# A nanobody against the strand edge of an Actinomycetes ATP-binding protein

The edge of a β-sheet poses a particular chemical problem. Its backbone offers hydrogen bonds, but water satisfies those well, so a partner must also fit the side chains around them. On this target, an ATP-binding protein from Actinomycetes, that meant a mixed surface of hydrophobic, acidic and basic groups, contributed by the strand and its neighbouring helices and loops.

Target sequence: MTEQTGTRELEEITSDDTLEHVHALLADLLRTCPVGDMDAMQFELALAEIGANIIEHARDGSTVHLRLEVEVTPDRIEARYRDDGHPARVDLDAVSLPEDVAERGRGLAIAVRVLDELSYRRSDGHNLWRLVRNRTA

Starting nanobody: QVQLVESGGGLVQPGGSLRLSCAASGSTSGINLMGWYRQAPGEQRESVASMNRDGTENYADSVKGRFTISRDNAKNTVALQMNSLKPEDTAVYYCHALRTWDEELRTYWGQGTQVTVSS

Here is the predicted structure of the unmutated complex.
């Protein structure tokens, strides 16, 4: 039996470097727990888009703590973002627009299209995002 | 907690038509986007068509002019009229919904319905 389960996490105050750190975290995890190229690429795209959304909402000068956990199992790739920034305003129009015309909401629309599950909720002063992509053989 | 139930799949000859329907039930307030995806064996799932609550439609290039999405917001149903079907349209078709509320977002899927285009 080959075990293909792994987890990585990061926790930091958001900055202009945070997306690079997110990409590096995922790359390191996938080096030890390989997945199919399309699944890896699509998940990374969605992960970065949600991450960029979190970082953009922190631009009002407030200090935002971000925690990210990413897990690979035989069945799926899953990520959970947690941040203490302002509530994410889910822009219904931006989510609904074609990706080629929506500047602000384009990332969220991409994530909705490529993920098997995407959820967001606000709880106890924290934003909680969950991203799941099922793996294909 | 939204449940999506598809219907209308089946076997049809090339050039034929089928109409898929999907009904949402449960906590259906705030359903913004409804649509259809499909997945053929060994392929990645792909978007086929979607419609938001205000009626804005999107179609994959491969189905434009042949498929038409429609939606009844009061009944929380979405339908896909598929005309001029080709063998390459053979796939499991999944209903998809995006529910948004002020500070909440979640996606939902149906279990899928098989469409087979074969002579």
């Amino acid at each position: 039996m080959t075990e293909q389960t792994g987890t990585r996490e990061l926790e930091e105050i958001t900055s202009d470097d945070t997306l690079e750190h997110v990409h590096a975290l995922l790359a390191d995890l996938l080096r030890t727990c390989p997945v199919g190229d399309m699944d890896a690429m699509q998940f990374e795209l969605a992960l970065a888009e949600i991450g960029a959304n979190i970082i953009e909402h922190a631009r009002d000068g407030s200090t935002v703590h971000l925690r990210l956990e990413v897990e690979v199992t035989p069945d799926r790739i899953e990520a959970r973002y947690r941040d203490d920034g302002h509530p994410a305003r889910v822009d219904l129009d931006a989510v609904s627009l074609p990706e080629d015309v929506a500047e602000r909401g384009r990332g969220l629309a991409i994530a909705v299209r490529v993920l098997d599950e995407l959820s967001y909720r606000r709880s106890d002063g924290h934003n909680l995002w969950r991203l799941v992509r099922n793996r294909t053989a | 907690q939204v449940q999506l139930v598809e219907s209308g799949g089946g076997l049809v000859q090339p050039g034929g038509s089928l109409r898929l329907s999907c009904a949402a039930s449960g906590s259906t307030s705030g359903i913004n986007l409804m649509g259809w995806y499909r997945q053929a064996p060994g392929e990645q799932r792909e978007s086929v068509a979607s419609m938001n609550r205000d009626g804005t439609e999107n179609y994959a290039d491969s189905v434009k002019g042949r498929f038409t999405i429609s939606r009844d917001n009061a009944k929380n149903t979405v339908a896909l009229q598929m005309n001029s079907l080709k063998p390459e349209d053979t796939a499991v078709y999944y209903c998809h919904a995006l529910r948004t509320w002020d500070e909440e977002l979640r996606t939902y899927w149906g279990q899928g319905t098989q469409v087979t285009v074969s002579s």

All structures and binding effects described here came from computation rather than experiment. Numbering is sequential along each chain and follows no antibody scheme.

In the starting model, CDR3 lay along the strand, with binder E103, L105 and T107 making backbone hydrogen bonds to target R122, Y120 and L118, respectively. Each trial was built on and compared with the template, meaning the best design up to that point.

## Trial 1: E104V

The CDR3 substitution E104V was predicted to be severely damaging. The glutamate had rested against target R121, whereas the valine variant could not be placed with confidence. Losing a polar neighbour for that arginine may have mattered, but there was no reliable structure to judge from. The starting design remained the template.

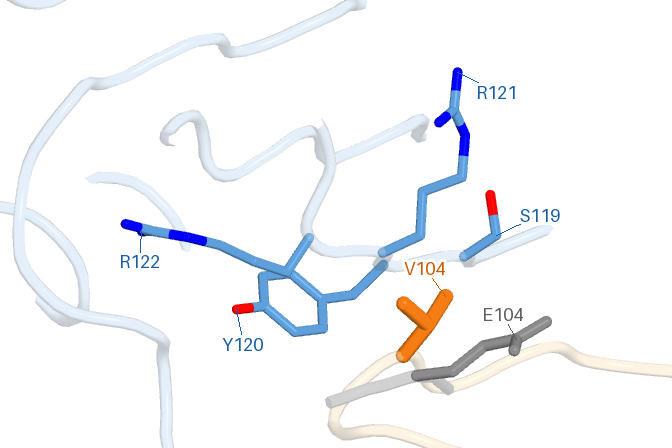
E104V laid onto the earlier pose near target S119 to R122, with the old side chain gray, the new one orange and target residues blue. Here and below, any dashes link polar atoms that lie close in one sampled model; the discussion ignores those that don't recur across predictions.

## Trial 2: N52R

N52R, in CDR2, was predicted to be advantageous and entered the template. The asparagine had only grazed target S96, while arginine formed a salt bridge with target D93, a plausible source of the gain.

The pose also shifted. Binder L33 met target S96, binder H96 replaced L98 against target V112, and binder W109 moved its hydrogen bond from the backbone of target D116 to that of L115. Binder L105 lost contact with target L108.

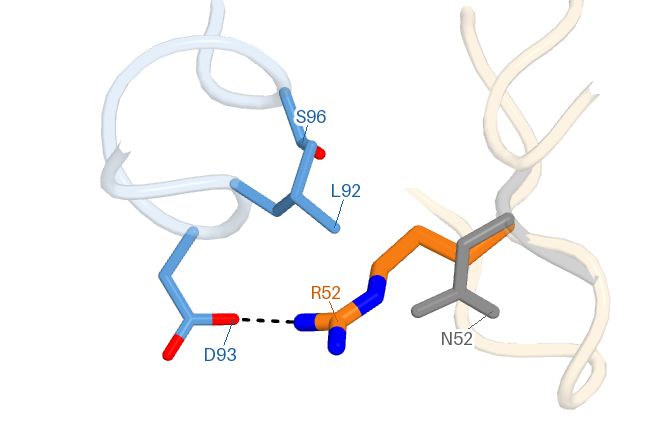
N52R near target L92, D93 and S96, with the old binder laid onto the new pose.

## Trial 3: R106Y

The prediction for R106Y in CDR3 was a damaging one, so arginine stayed. Both side chains lay against target S119, and the contacts did not explain the difference.

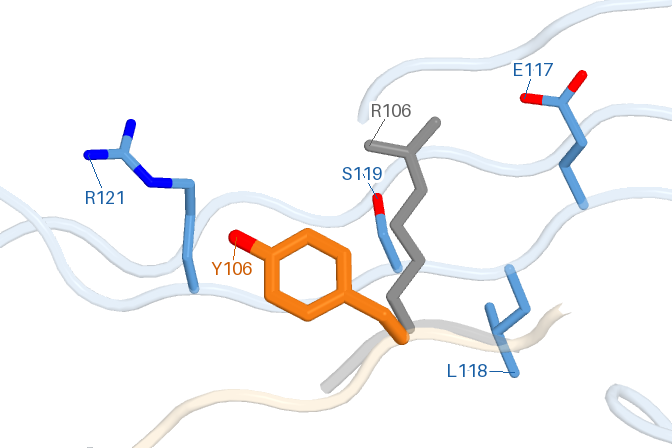
R106Y beside target E117, L118, S119 and R121.

## Trial 4: Y59V

In CDR2, Y59V was predicted to be damaging and was dropped. Tyrosine had brushed target P98, but valine kept no consistent contact, although binder R52 gained a hydrogen bond to target S96. Valine may simply have been too short to reach the loop.

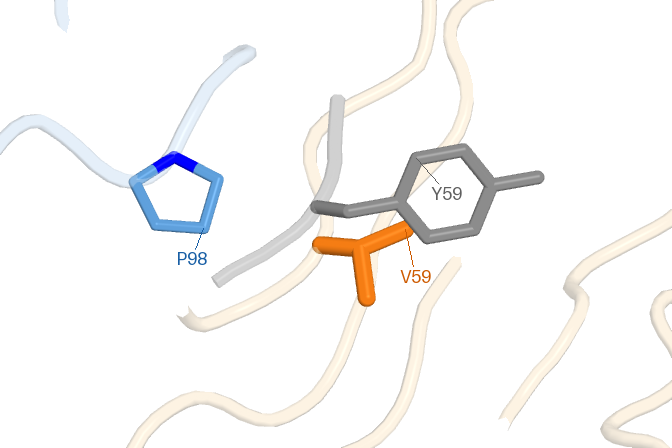
Y59V and target P98.

## Trial 5: S50I

S50I was predicted to be strongly damaging, and the template kept its serine. This CDR2 residue had hydrogen-bonded to the backbone of target S96, whereas isoleucine merely pressed against that residue. Covering a polar backbone group with hydrocarbon while removing its partner probably accounted for the cost.

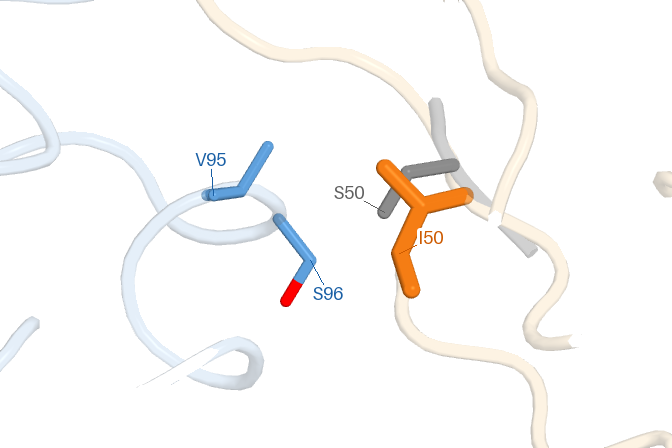
S50I next to target V95 and S96.

## Trial 6: E103D

Shortening a CDR3 side chain with E103D was predicted to be damaging. Aspartate preserved the backbone hydrogen bond and packing with target R122 but lost glutamate's contact with target P87. With the charge unchanged, reach seemed the likelier issue. Glutamate was retained.

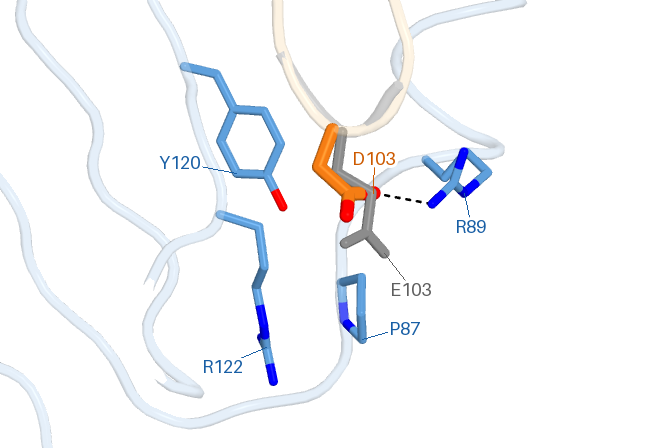
E103D among target P87, R89, Y120 and R122.

## Trial 7: N58M

N58M, in CDR2, was predicted to be damaging and was not kept. Asparagine had lain against target L97, and methionine touched both L97 and P98. The broader hydrophobic contact offered no obvious reason for the decline.

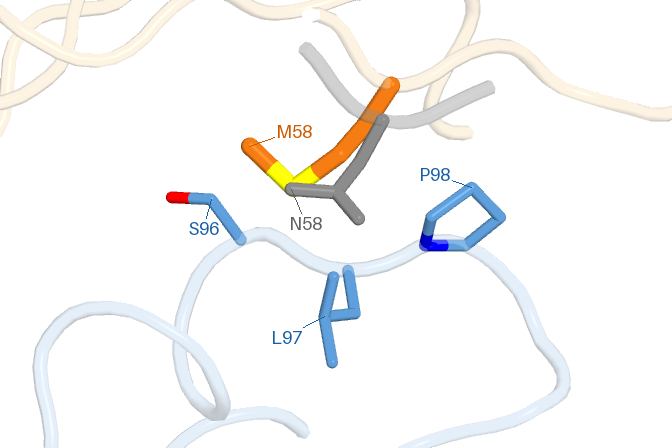
N58M alongside target S96, L97 and P98.

## Trial 8: L33W/R52Y/E103S

Together, L33W/R52Y/E103S were predicted to be severely damaging, leaving the template unchanged. In CDR1, residue 33 moved from target S96 to V112. Tyrosine at 52 gave up the salt bridge to target D93 for a glancing touch on S96. Serine at 103 lost the backbone bond to target R122 and the packing against P87, only skimming the strand.

In the shifted pose, binder N32, L98 and L105 met target V95, A94 and L108, respectively, while binder W109 lost its bond to target L115. The lost polar interactions may have outweighed the new packing, but no single substitution could be blamed.

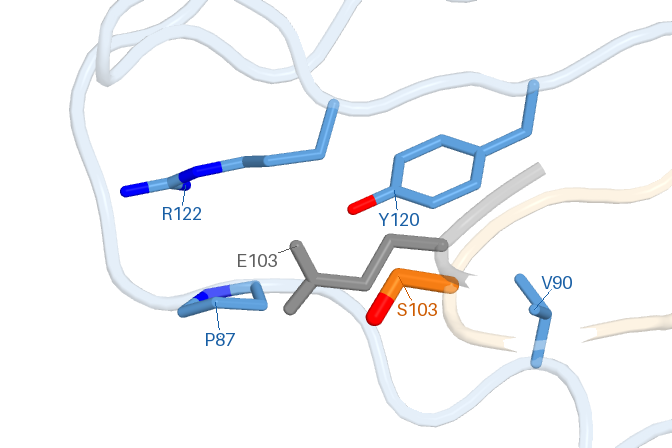
E103S with target P87, V90, Y120 and R122.

## Trial 9: R52S/N58R/E103D

The combination R52S/N58R/E103D was predicted to be damaging and was discarded. Serine at 52 lost the bridge to target D93 and found no lasting partner. The new arginine at 58 did not restore it, lying against target S96 and P98 instead of L97. Residue 103 again held target R122 but lost P87. Since E103D had been unfavorable alone, the share of the other two substitutions remained uncertain.

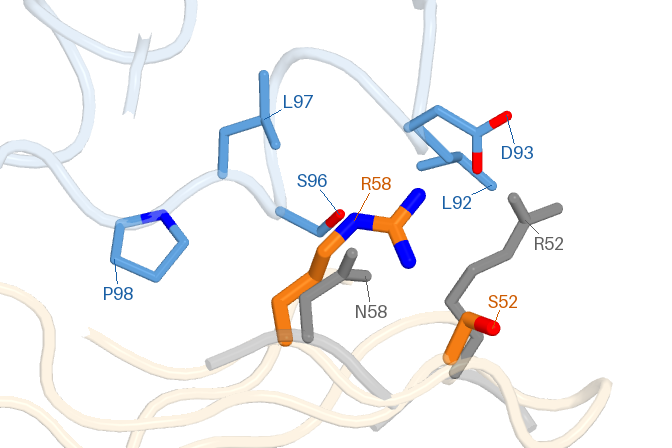
N58R and R52S near target L92, D93, S96, L97 and P98.

## Trial 10: T107S

T107S, in CDR3, was predicted to be advantageous and was carried forward. Serine kept the backbone pairing with target L118, but lost threonine's additional hydrogen bond to that backbone and its contact with target V112. Meanwhile, binder L105 regained target L108. Removing a methyl group may have let CDR3 settle more closely against the hydrophobic patch nearby.

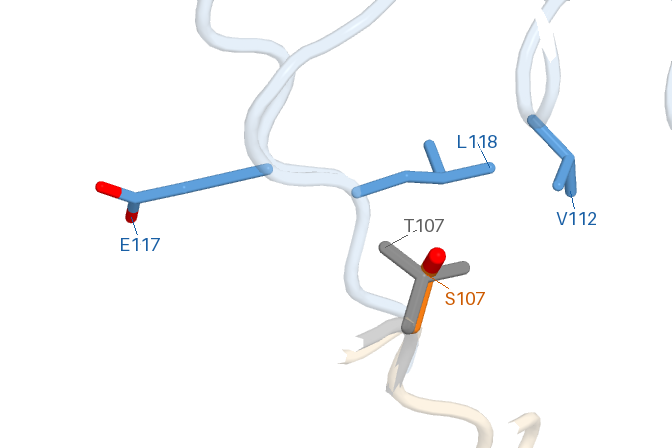
T107S beside target V112, E117 and L118.

## Trial 11: R52K/E104T/L105F

As a set, R52K/E104T/L105F was predicted to be advantageous, and all three joined the template. Lysine preserved the salt bridge to target D93. Threonine at 104 only brushed target Y120 and R121, where glutamate had packed against R121. Phenylalanine kept leucine's contacts with target V90, L108 and L118 and its backbone bond to Y120, and added packing against Y120 and W129. Binder A60 also met target P98.

An aromatic ring filling this partly aromatic patch was an attractive explanation, although the trial did not isolate it.

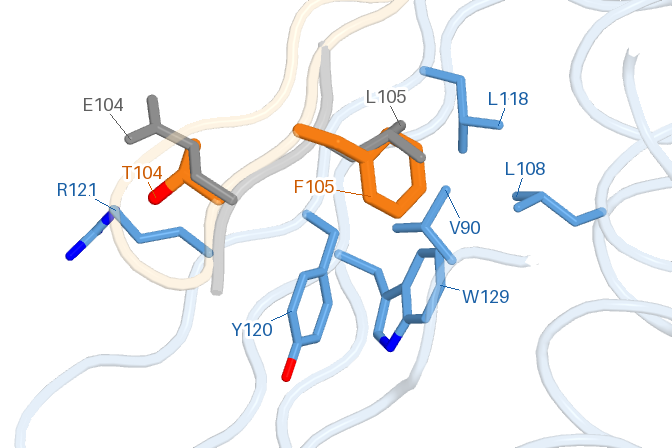
L105F and E104T with target V90, L108, L118, Y120, R121 and W129.

## Trial 12: R106S

R106S was predicted to be strongly damaging, and arginine was kept. It had rested on target S119, close to the like charge of target R130, whereas serine scarcely reached target L118 and S119. The long side chain's packing apparently outweighed any repulsion, though the earlier tyrosine suggested that bulk alone was insufficient.

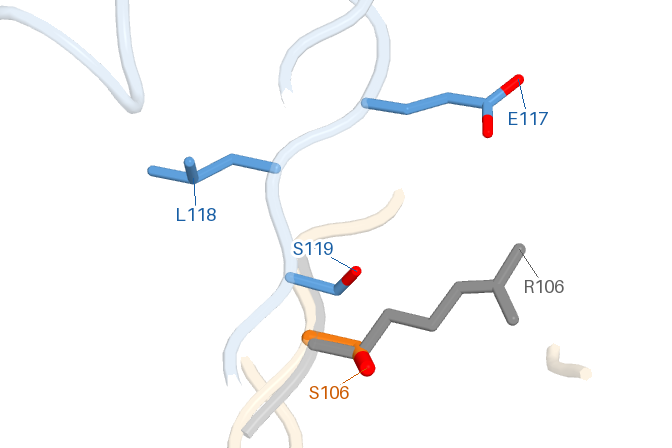
R106S opposite target E117, L118 and S119.

## Trial 13: Y59L

Y59L was predicted to be tolerated, with an essentially neutral effect, so the template retained tyrosine. Leucine maintained the light touch on target P98 and also grazed V101. Taken with the valine result, this suggested that reach mattered more here than aromaticity.

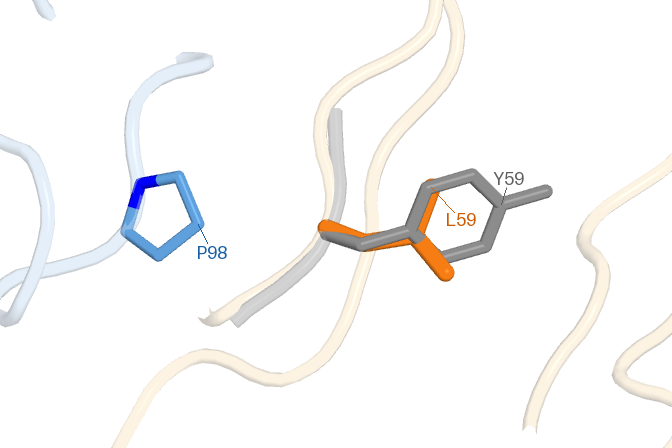
Y59L and target P98.

## Trial 14: Y59W/F105W/S107G

Combining Y59W/F105W/S107G was predicted to be severely damaging, and none was adopted. In the template, residue 59 had brushed target P98, residue 105 had occupied the hydrophobic patch, and residue 107 had paired with target L118. The variant yielded no reliable binding geometry. Tryptophan might have crowded the interface, or glycine loosened CDR3, but these possibilities could not be separated.

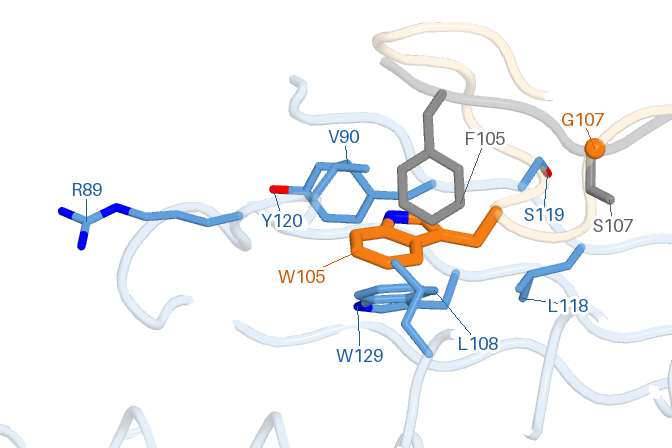
F105W and S107G laid onto the earlier pose, near target V90, L108, L118, Y120 and W129.

## Trial 15: F105M

On its own, F105M was predicted to be strongly damaging, so phenylalanine stayed. Methionine kept the backbone bond to target Y120 and contacted V90, L118, S119 and Y120, but no longer met L108 or W129. In the framework, binder Y37 lost target R113, and binder S47 lost its hydrogen bonds to target E99. A flexible chain seemed unable to replace the flat ring, which may also have helped seat the whole nanobody.

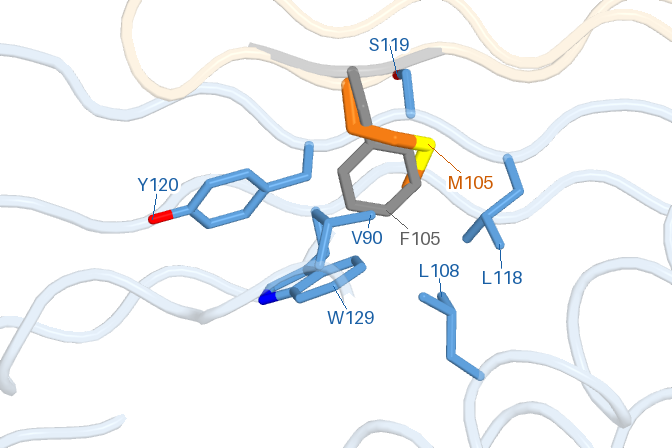
F105M among target V90, L108, L118, S119, Y120 and W129.

## The final design and what the predictions favor

The best design came from trial 11 and carried N52K/E104T/L105F/T107S relative to the start. It was predicted to be far better than the starting nanobody, with a confidently modelled interface.

Final sequence: QVQLVESGGGLVQPGGSLRLSCAASGSTSGINLMGWYRQAPGEQRESVASMKRDGTENYADSVKGRFTISRDNAKNTVALQMNSLKPEDTAVYYCHALRTWDETFRSYWGQGTQVTVSS

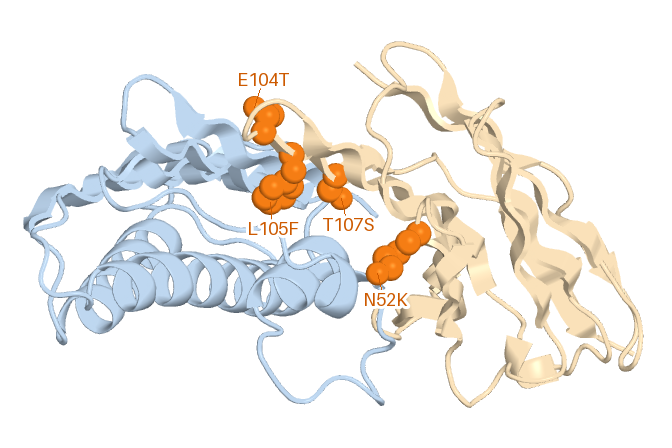
The final complex, with the target pale blue, the binder pale orange and side chains that differ from the start as orange spheres.

The predictions favor a CDR3 whose backbone at 103, 105 and 107 pairs with target R122, Y120 and L118. Along that stretch they prefer glutamate to aspartate at 103, arginine at 106 and serine to threonine at 107. At 105 they favor phenylalanine, set against target V90, L108, L118, Y120 and W129. In CDR2 they favor a long, positive side chain at 52 for target D93, a small hydrogen-bonding one at 50 for the backbone of target S96, asparagine at 58, and tyrosine or leucine at 59 near target P98.

They argue against isoleucine at binder position 50, valine at 59 or 104, methionine at 58 or 105, and tyrosine or serine at 106. Added hydrophobic surface is not favored for its own sake: it appears to help where it fits the patch beside the strand and leaves the surrounding polar interactions intact.